# Refining a helical minibinder against a PRD domain-containing protein

The starting design is a 64-residue minibinder with two helices and a short tail, and its target is a PRD domain-containing protein from Micrococcales.

Target: MDPTLQERLDIFRAMPAVPDEAVDLVAAELTRLDPAQTLTDDQAGSFVSHAVNALARLSAGDVSVEAPSDTVYQQVRDEDPQAEERARAFVERVQARLGRALPEAELKFITIHFAALAQHTRKEHP

Starting binder: MKELENMTASELIDLLFDLAKEIYEIVKEIAKKYGLSRLERYAIADEISDSMFEKILRNVKPSR

The binder's first helix lies against the target's Ile112, Ala116 and Gln119 and reaches to Asp42 and Arg8. Its second helix runs from the target's Ile11 and Met15 past His50 to Phe109, and its tail follows the target's Ser69, Thr71 and Val72.

All structures and binding effects here are computed predictions, not measurements. Each candidate is built on and compared with the baseline, the best design so far. Substitutions are always in the binder.

## 1. Positions 61 and 62

The first candidate has asparagine in place of Lys61 and valine in place of Pro62. Predicted affinity is higher, and both are carried forward.

Lys61 has no steady partner, whereas asparagine hydrogen-bonds to the target's Ser69 and Thr71. Valine keeps proline's packing on the target's Thr71 and Val72 and adds a backbone hydrogen bond to Thr71. The binder's Ser63 gains one to the target's Gln75. A better-anchored tail probably explains the gain, though neither substitution is tested alone.

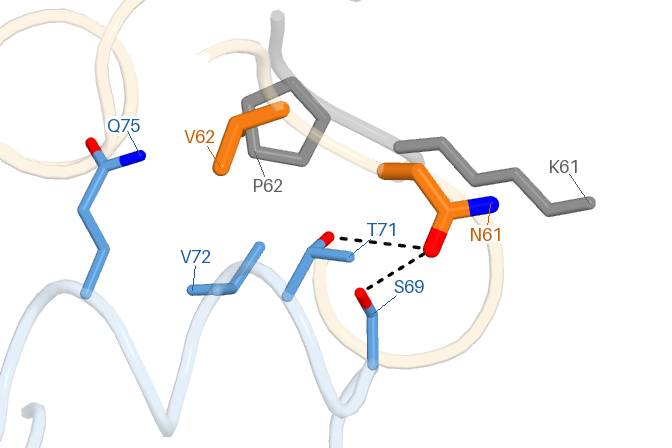
Asn61 and Val62 near the target's Ser69, Thr71, Val72 and Gln75, with old side chains gray, new ones orange and target residues blue. Throughout, dashed lines are the polar contacts of just the one model drawn; the text follows the consensus of the predictions, so the two can differ.

## 2. Positions 46 and 54

Serine in place of Asp46, with methionine in place of Glu54, is predicted to be beneficial. Both enter the baseline.

In the second helix, serine still touches the target's Phe12 but drops aspartate's hydrogen bonds to Ser49 and Asn53. Methionine retains packing on the target's His50 and Phe109, giving up a hydrogen bond to His50, a salt bridge with Arg57 and an unfavorable approach to Glu106. Burying acids is costly, so neutral side chains may suit this partly hydrophobic surface better.

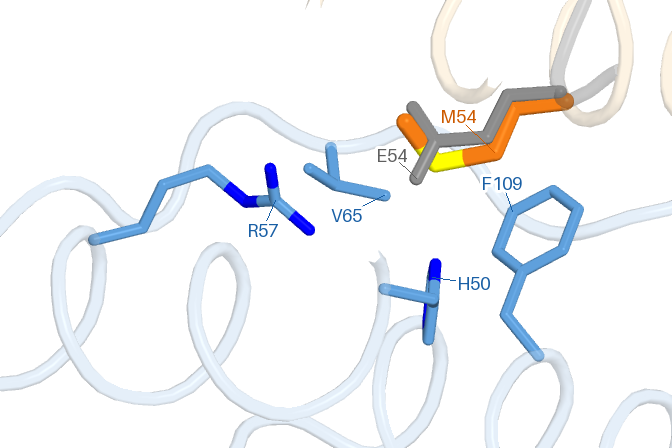
Methionine in place of Glu54, with the target's His50, Arg57, Val65 and Phe109.

## 3. Position 20

With phenylalanine in place of Ala20, predicted affinity is lower, and the baseline stands.

Alanine only grazes the target's Ser46, while the ring packs against it. However, the binder's Ile13 loses the target's Ala115 and Gln119, and its Leu39 loses Ile11. The added bulk may shift how both helices sit.

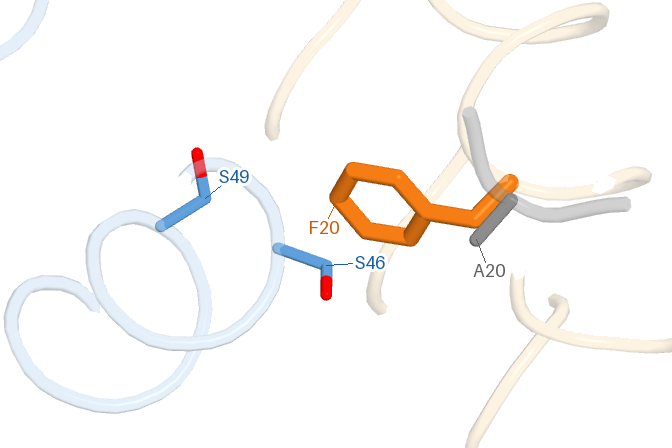
Phenylalanine in place of Ala20, beside the target's Ser46 and Ser49.

## 4. Positions 57 and 58

Next come tyrosine in place of Leu57 and leucine in place of Arg58. The pair is predicted to be deleterious and is dropped.

Tyrosine keeps leucine's packing on the target's Val72, Phe109 and Ile112 and also reaches Pro68. Leu58 cannot maintain arginine's salt bridge with the target's Glu66, and the binder's Val62 loses its backbone bond to Thr71. These losses may outweigh the extra packing.

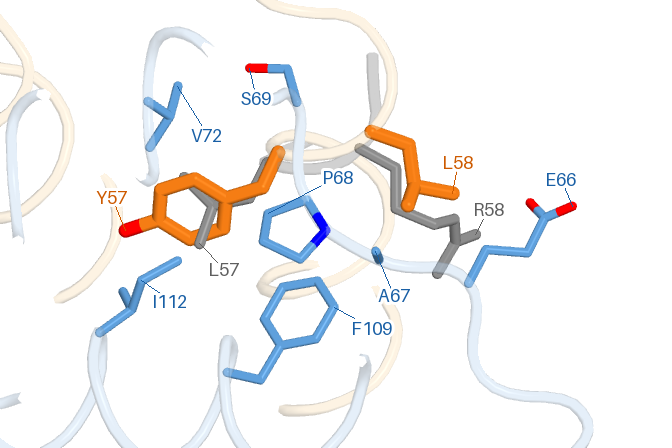
Tyr57 and Leu58 among the target's Glu66, Pro68, Val72, Phe109 and Ile112.

## 5. Positions 10 and 57

Alanine in place of Ser10 and glutamate in place of Leu57 give much lower predicted affinity. Neither is kept.

The complex cannot be modelled with confidence, so the new contacts are unknown. Alanine lacks the hydroxyl that bonds to the target's Gln119, and glutamate would bring charge to the hydrophobic patch around Phe109 and Ile112. Either could contribute.

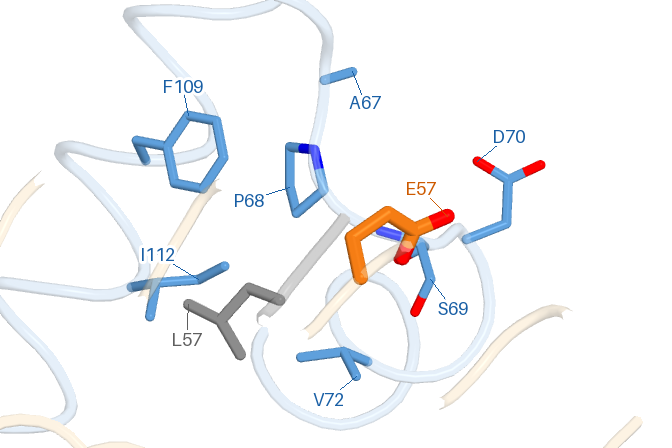
Glutamate in place of Leu57, overlaid on the baseline pose near the target's Val72, Phe109 and Ile112.

## 6. Position 60

Threonine in place of Val60 is predicted to be beneficial and joins the baseline.

Both residues make the same backbone hydrogen bond to the target's Ser69, so contacts do not explain the gain. Threonine's similar shape and greater polarity may simply suit an exposed tail position.

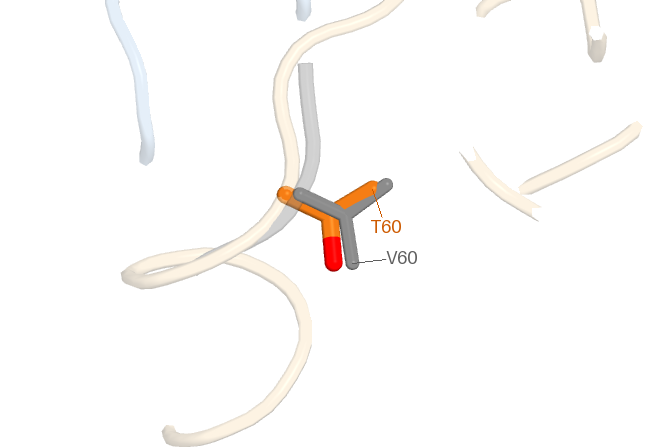
Threonine in place of Val60, with no target residue near enough to draw.

## 7. Positions 10, 17 and 58

This candidate has arginine in place of Ser10, serine in place of Phe17 and glutamine in place of Arg58. Predicted affinity is higher, and all three are adopted.

Arg10 trades hydrogen bonds to the target's Gln119 for packing there and a salt bridge with Glu79, though it nears the positive Arg122. Ser17 largely gives up the ring's packing on the target's Ser46, Ala116 and His120. Gln58 exchanges the salt bridge with the target's Glu66 for a hydrogen bond to its backbone, and packs on Phe109. The new polar pairings plausibly help, but their shares cannot be separated.

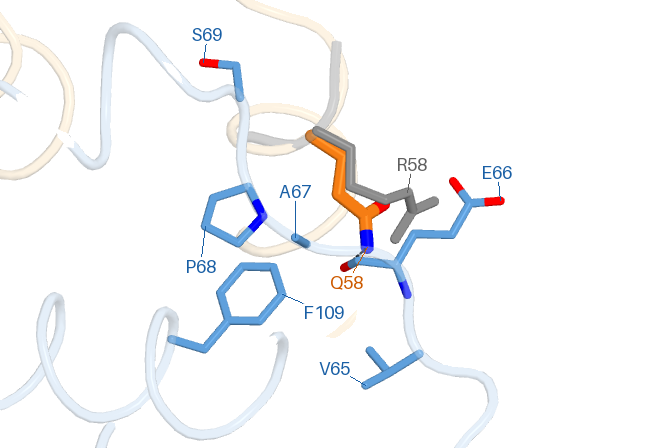
Glutamine in place of Arg58, near the target's Val65 to Ser69 and Phe109.

## 8. Positions 38, 58 and 61

Glutamate in place of Arg38, methionine in place of Gln58 and histidine in place of Asn61 are together predicted to be deleterious. The baseline is unchanged.

Glu38 turns a salt bridge with the target's Glu7 into a meeting of like charges. Met58 loses the bond to the target's Glu66 backbone and the Phe109 contact, while His61 rests on Ser69 without asparagine's bond to Thr71. Each removes a polar partnership, so any could be responsible.

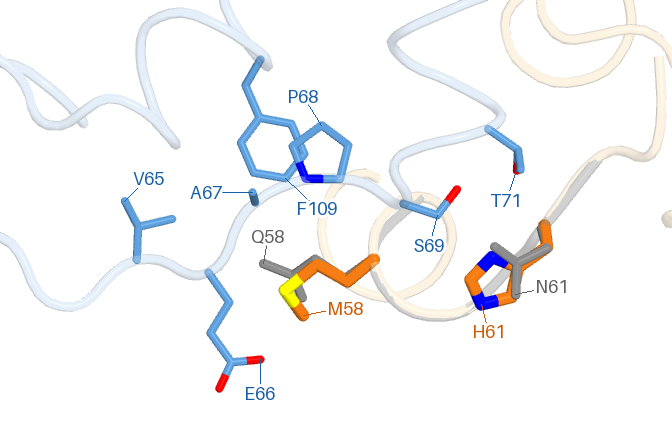
Met58 and His61, with the target's Glu66, Ser69, Thr71 and Phe109.

## 9. Position 24

Predicted affinity is much lower with lysine in place of Tyr24, so tyrosine stays.

In the first helix, tyrosine packs on the target's Arg8. Lysine instead forms salt bridges with the target's Asp41 and Asp42, while the binder's Leu39 and Ala43 lose Ala14 and Met15, respectively. Exposed salt bridges compete with water and apparently cannot replace a broad ring lying against arginine.

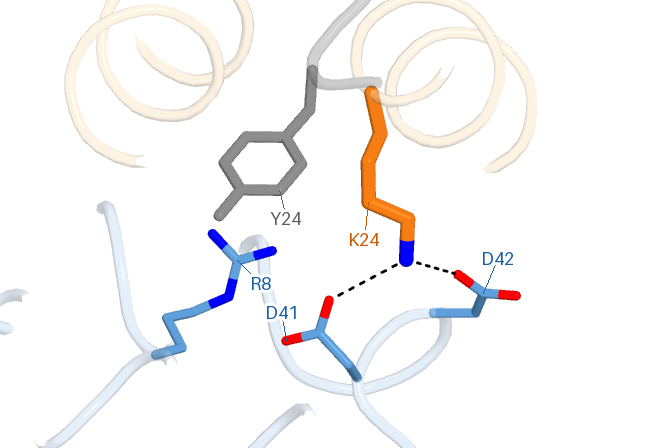
Lysine in place of Tyr24, among the target's Arg8, Asp41 and Asp42.

## 10. Positions 24 and 64

Leucine in place of Tyr24, with proline in place of Arg64, is predicted to be strongly deleterious and is set aside.

Leucine scarcely reaches the target's Arg8, and position 64 only brushes the target's Gln75 before and after. Losing the ring is the likelier cause, suggesting that hydrophobicity alone is insufficient here.

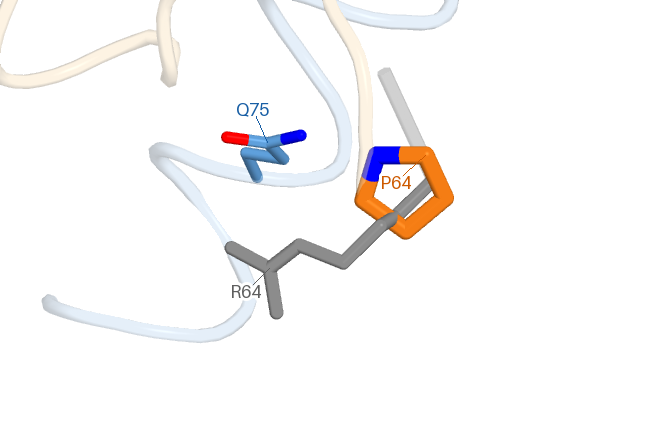
Proline in place of Arg64, near the target's Gln75.

## 11. Positions 24 and 63

Here lysine in place of Tyr24 accompanies lysine in place of Ser63. Predicted affinity is lower, and neither is retained.

Lys24 again leaves the target's Arg8 for Asp41 and Asp42, while Lys63 preserves the backbone bond to Gln75. The penalty is smaller than with Lys24 alone. The binder's Tyr42 now packs on the target's Arg8 and may partly compensate, though it also does so in candidate 10, where the predicted loss is large.

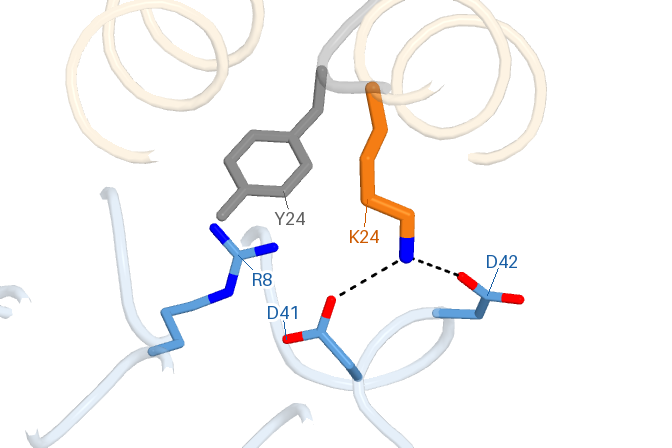
Lysine in place of Tyr24, with the target's Arg8, Asp41 and Asp42.

## 12. Positions 21 and 39

Methionine in place of Lys21 and phenylalanine in place of Leu39 lower predicted affinity, leaving the baseline as it is.

Met21 touches the target's Asp42 without lysine's salt bridge. Phe39 keeps the target's Ala14 and Met15 but loses Ile11. A rigid ring may fit this patch less well, although the contacts do not settle the cause.

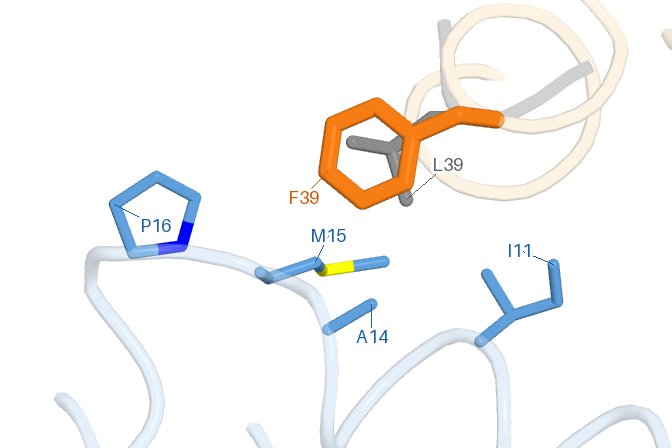
Phenylalanine in place of Leu39, beside the target's Ile11, Ala14, Met15 and Pro16.

## 13. Positions 10, 13 and 57

With threonine in place of Arg10, valine in place of Ile13 and methionine in place of Leu57, predicted affinity is far lower. All three are discarded.

Thr10 packs around the target's Ala116 and hydrogen-bonds to Gln119, but forfeits the Glu79 salt bridge. Val13 and Met57 both lose the target's Ile112. Uncovering this hydrophobic residue from both helices may account for much of the drop.

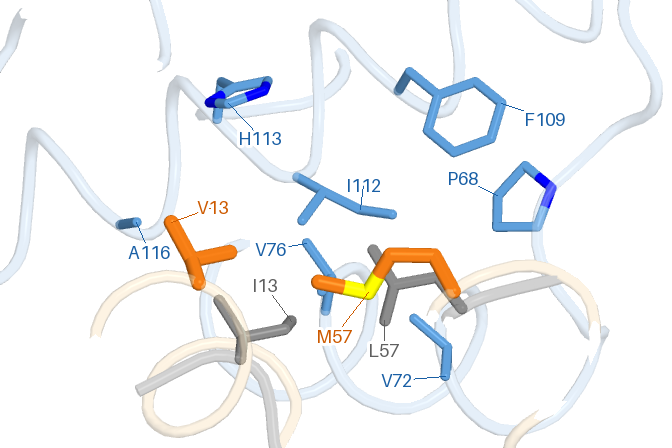
Val13 and Met57 around the target's Phe109, Ile112, His113 and Ala116.

## 14. Positions 10, 54 and 57

Tyrosine in place of Arg10, leucine in place of Met54 and tyrosine in place of Leu57 are predicted to be strongly deleterious together. The baseline holds.

Tyr10 touches the target's Glu79 without a salt bridge, and Leu54 keeps Phe109 but loses His50. Tyr57 again reaches the target's Pro68, while the binder's Phe53 loses Ile112. The larger ring may disturb neighboring packing, but its effect is not isolated.

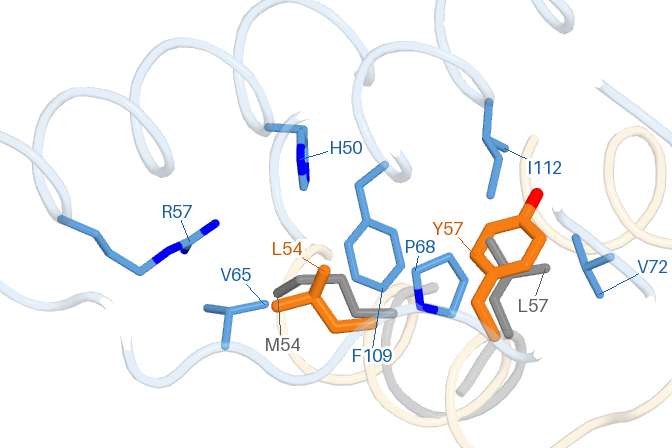
Leu54 and Tyr57, with the target's His50, Pro68, Phe109 and Ile112.

## 15. Positions 7 and 21

Tyrosine in place of Met7, with isoleucine in place of Lys21, is predicted to be neutral and is not adopted.

Neither residue at loop position 7 steadily contacts the target. Ile21 packs on the target's Asp42 without the salt bridge, suggesting that this charge pair contributes little.

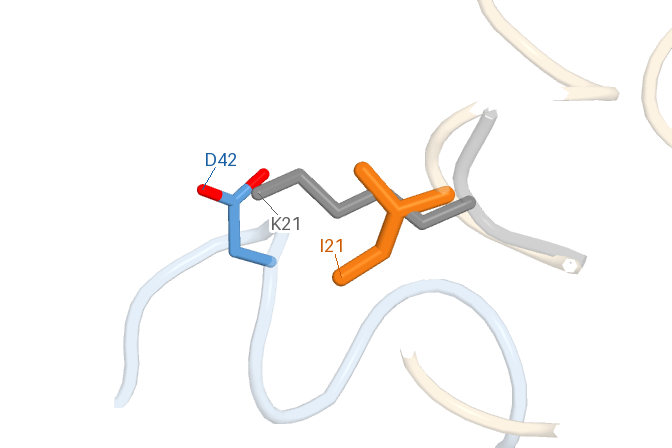
Isoleucine in place of Lys21, beside the target's Asp42.

## 16. Positions 8, 21 and 39

Predicted affinity is essentially unchanged with valine in place of Thr8, tyrosine in place of Lys21 and methionine in place of Leu39. The baseline is retained.

Position 8 remains at the fringe of the target's Gln75, and Tyr21 replaces the salt bridge with packing on Asp41 and Asp42. Met39 loses the target's Ile11, as Phe39 does, so that loss alone seems unlikely to explain candidate 12.

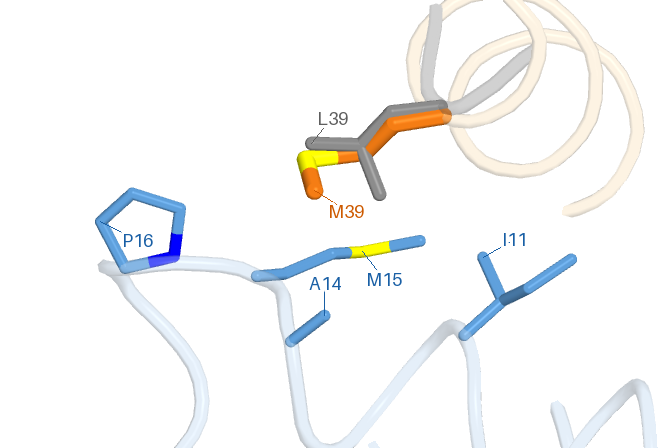
Methionine in place of Leu39, near the target's Ile11, Ala14, Met15 and Pro16.

## What this target wants from a binder

The best design is candidate 7, which also carries the substitutions of candidates 1, 2 and 6. Its predicted affinity is much higher than the starting design's, and its interface is confidently modelled.

Final binder: MKELENMTARELIDLLSDLAKEIYEIVKEIAKKYGLSRLERYAIASEISDSMFMKILQNTNVSR

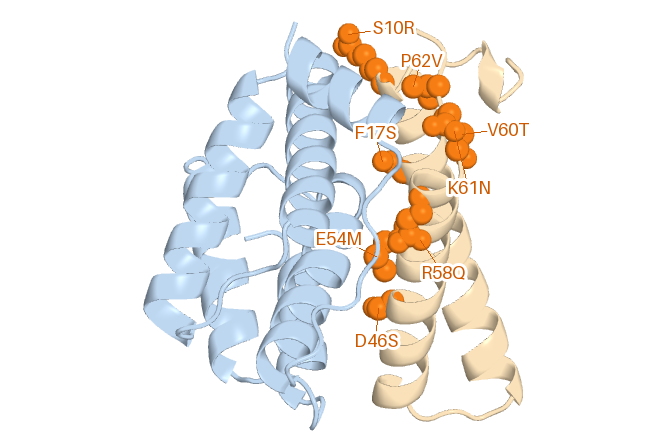
The final complex, with the target pale blue, the binder pale orange and the side chains that differ from the start as orange spheres.

The predictions favor hydrophobic coverage of the target's Phe109 and Ile112, supplied by the binder's Ile13, Phe53, Met54 and Leu57. Every candidate replacing Leu57 has lower predicted affinity, though always alongside other changes. The binder's Tyr24 against the target's Arg8 has more direct support, and position 39 appears to suit an aliphatic side chain near Ala14 and Met15.

Around this core, the predictions favor binder arginines at 10 and 38 facing the target's Glu79 and Glu7, neutral serine at 46, and Gln58 bonding to the target's Glu66 backbone. In the tail they favor Thr60, Asn61 and Val62, hydrogen-bonded along the target's Ser69 and Thr71. Binder positions 7, 8 and 21 appear tolerant.

The predictions argue against bulk at binder position 20 and against trading the Tyr24 ring for salt bridges. Less directly, they discourage acids at positions 38, 54 and 57, and substitutions that uncover the target's Ile112.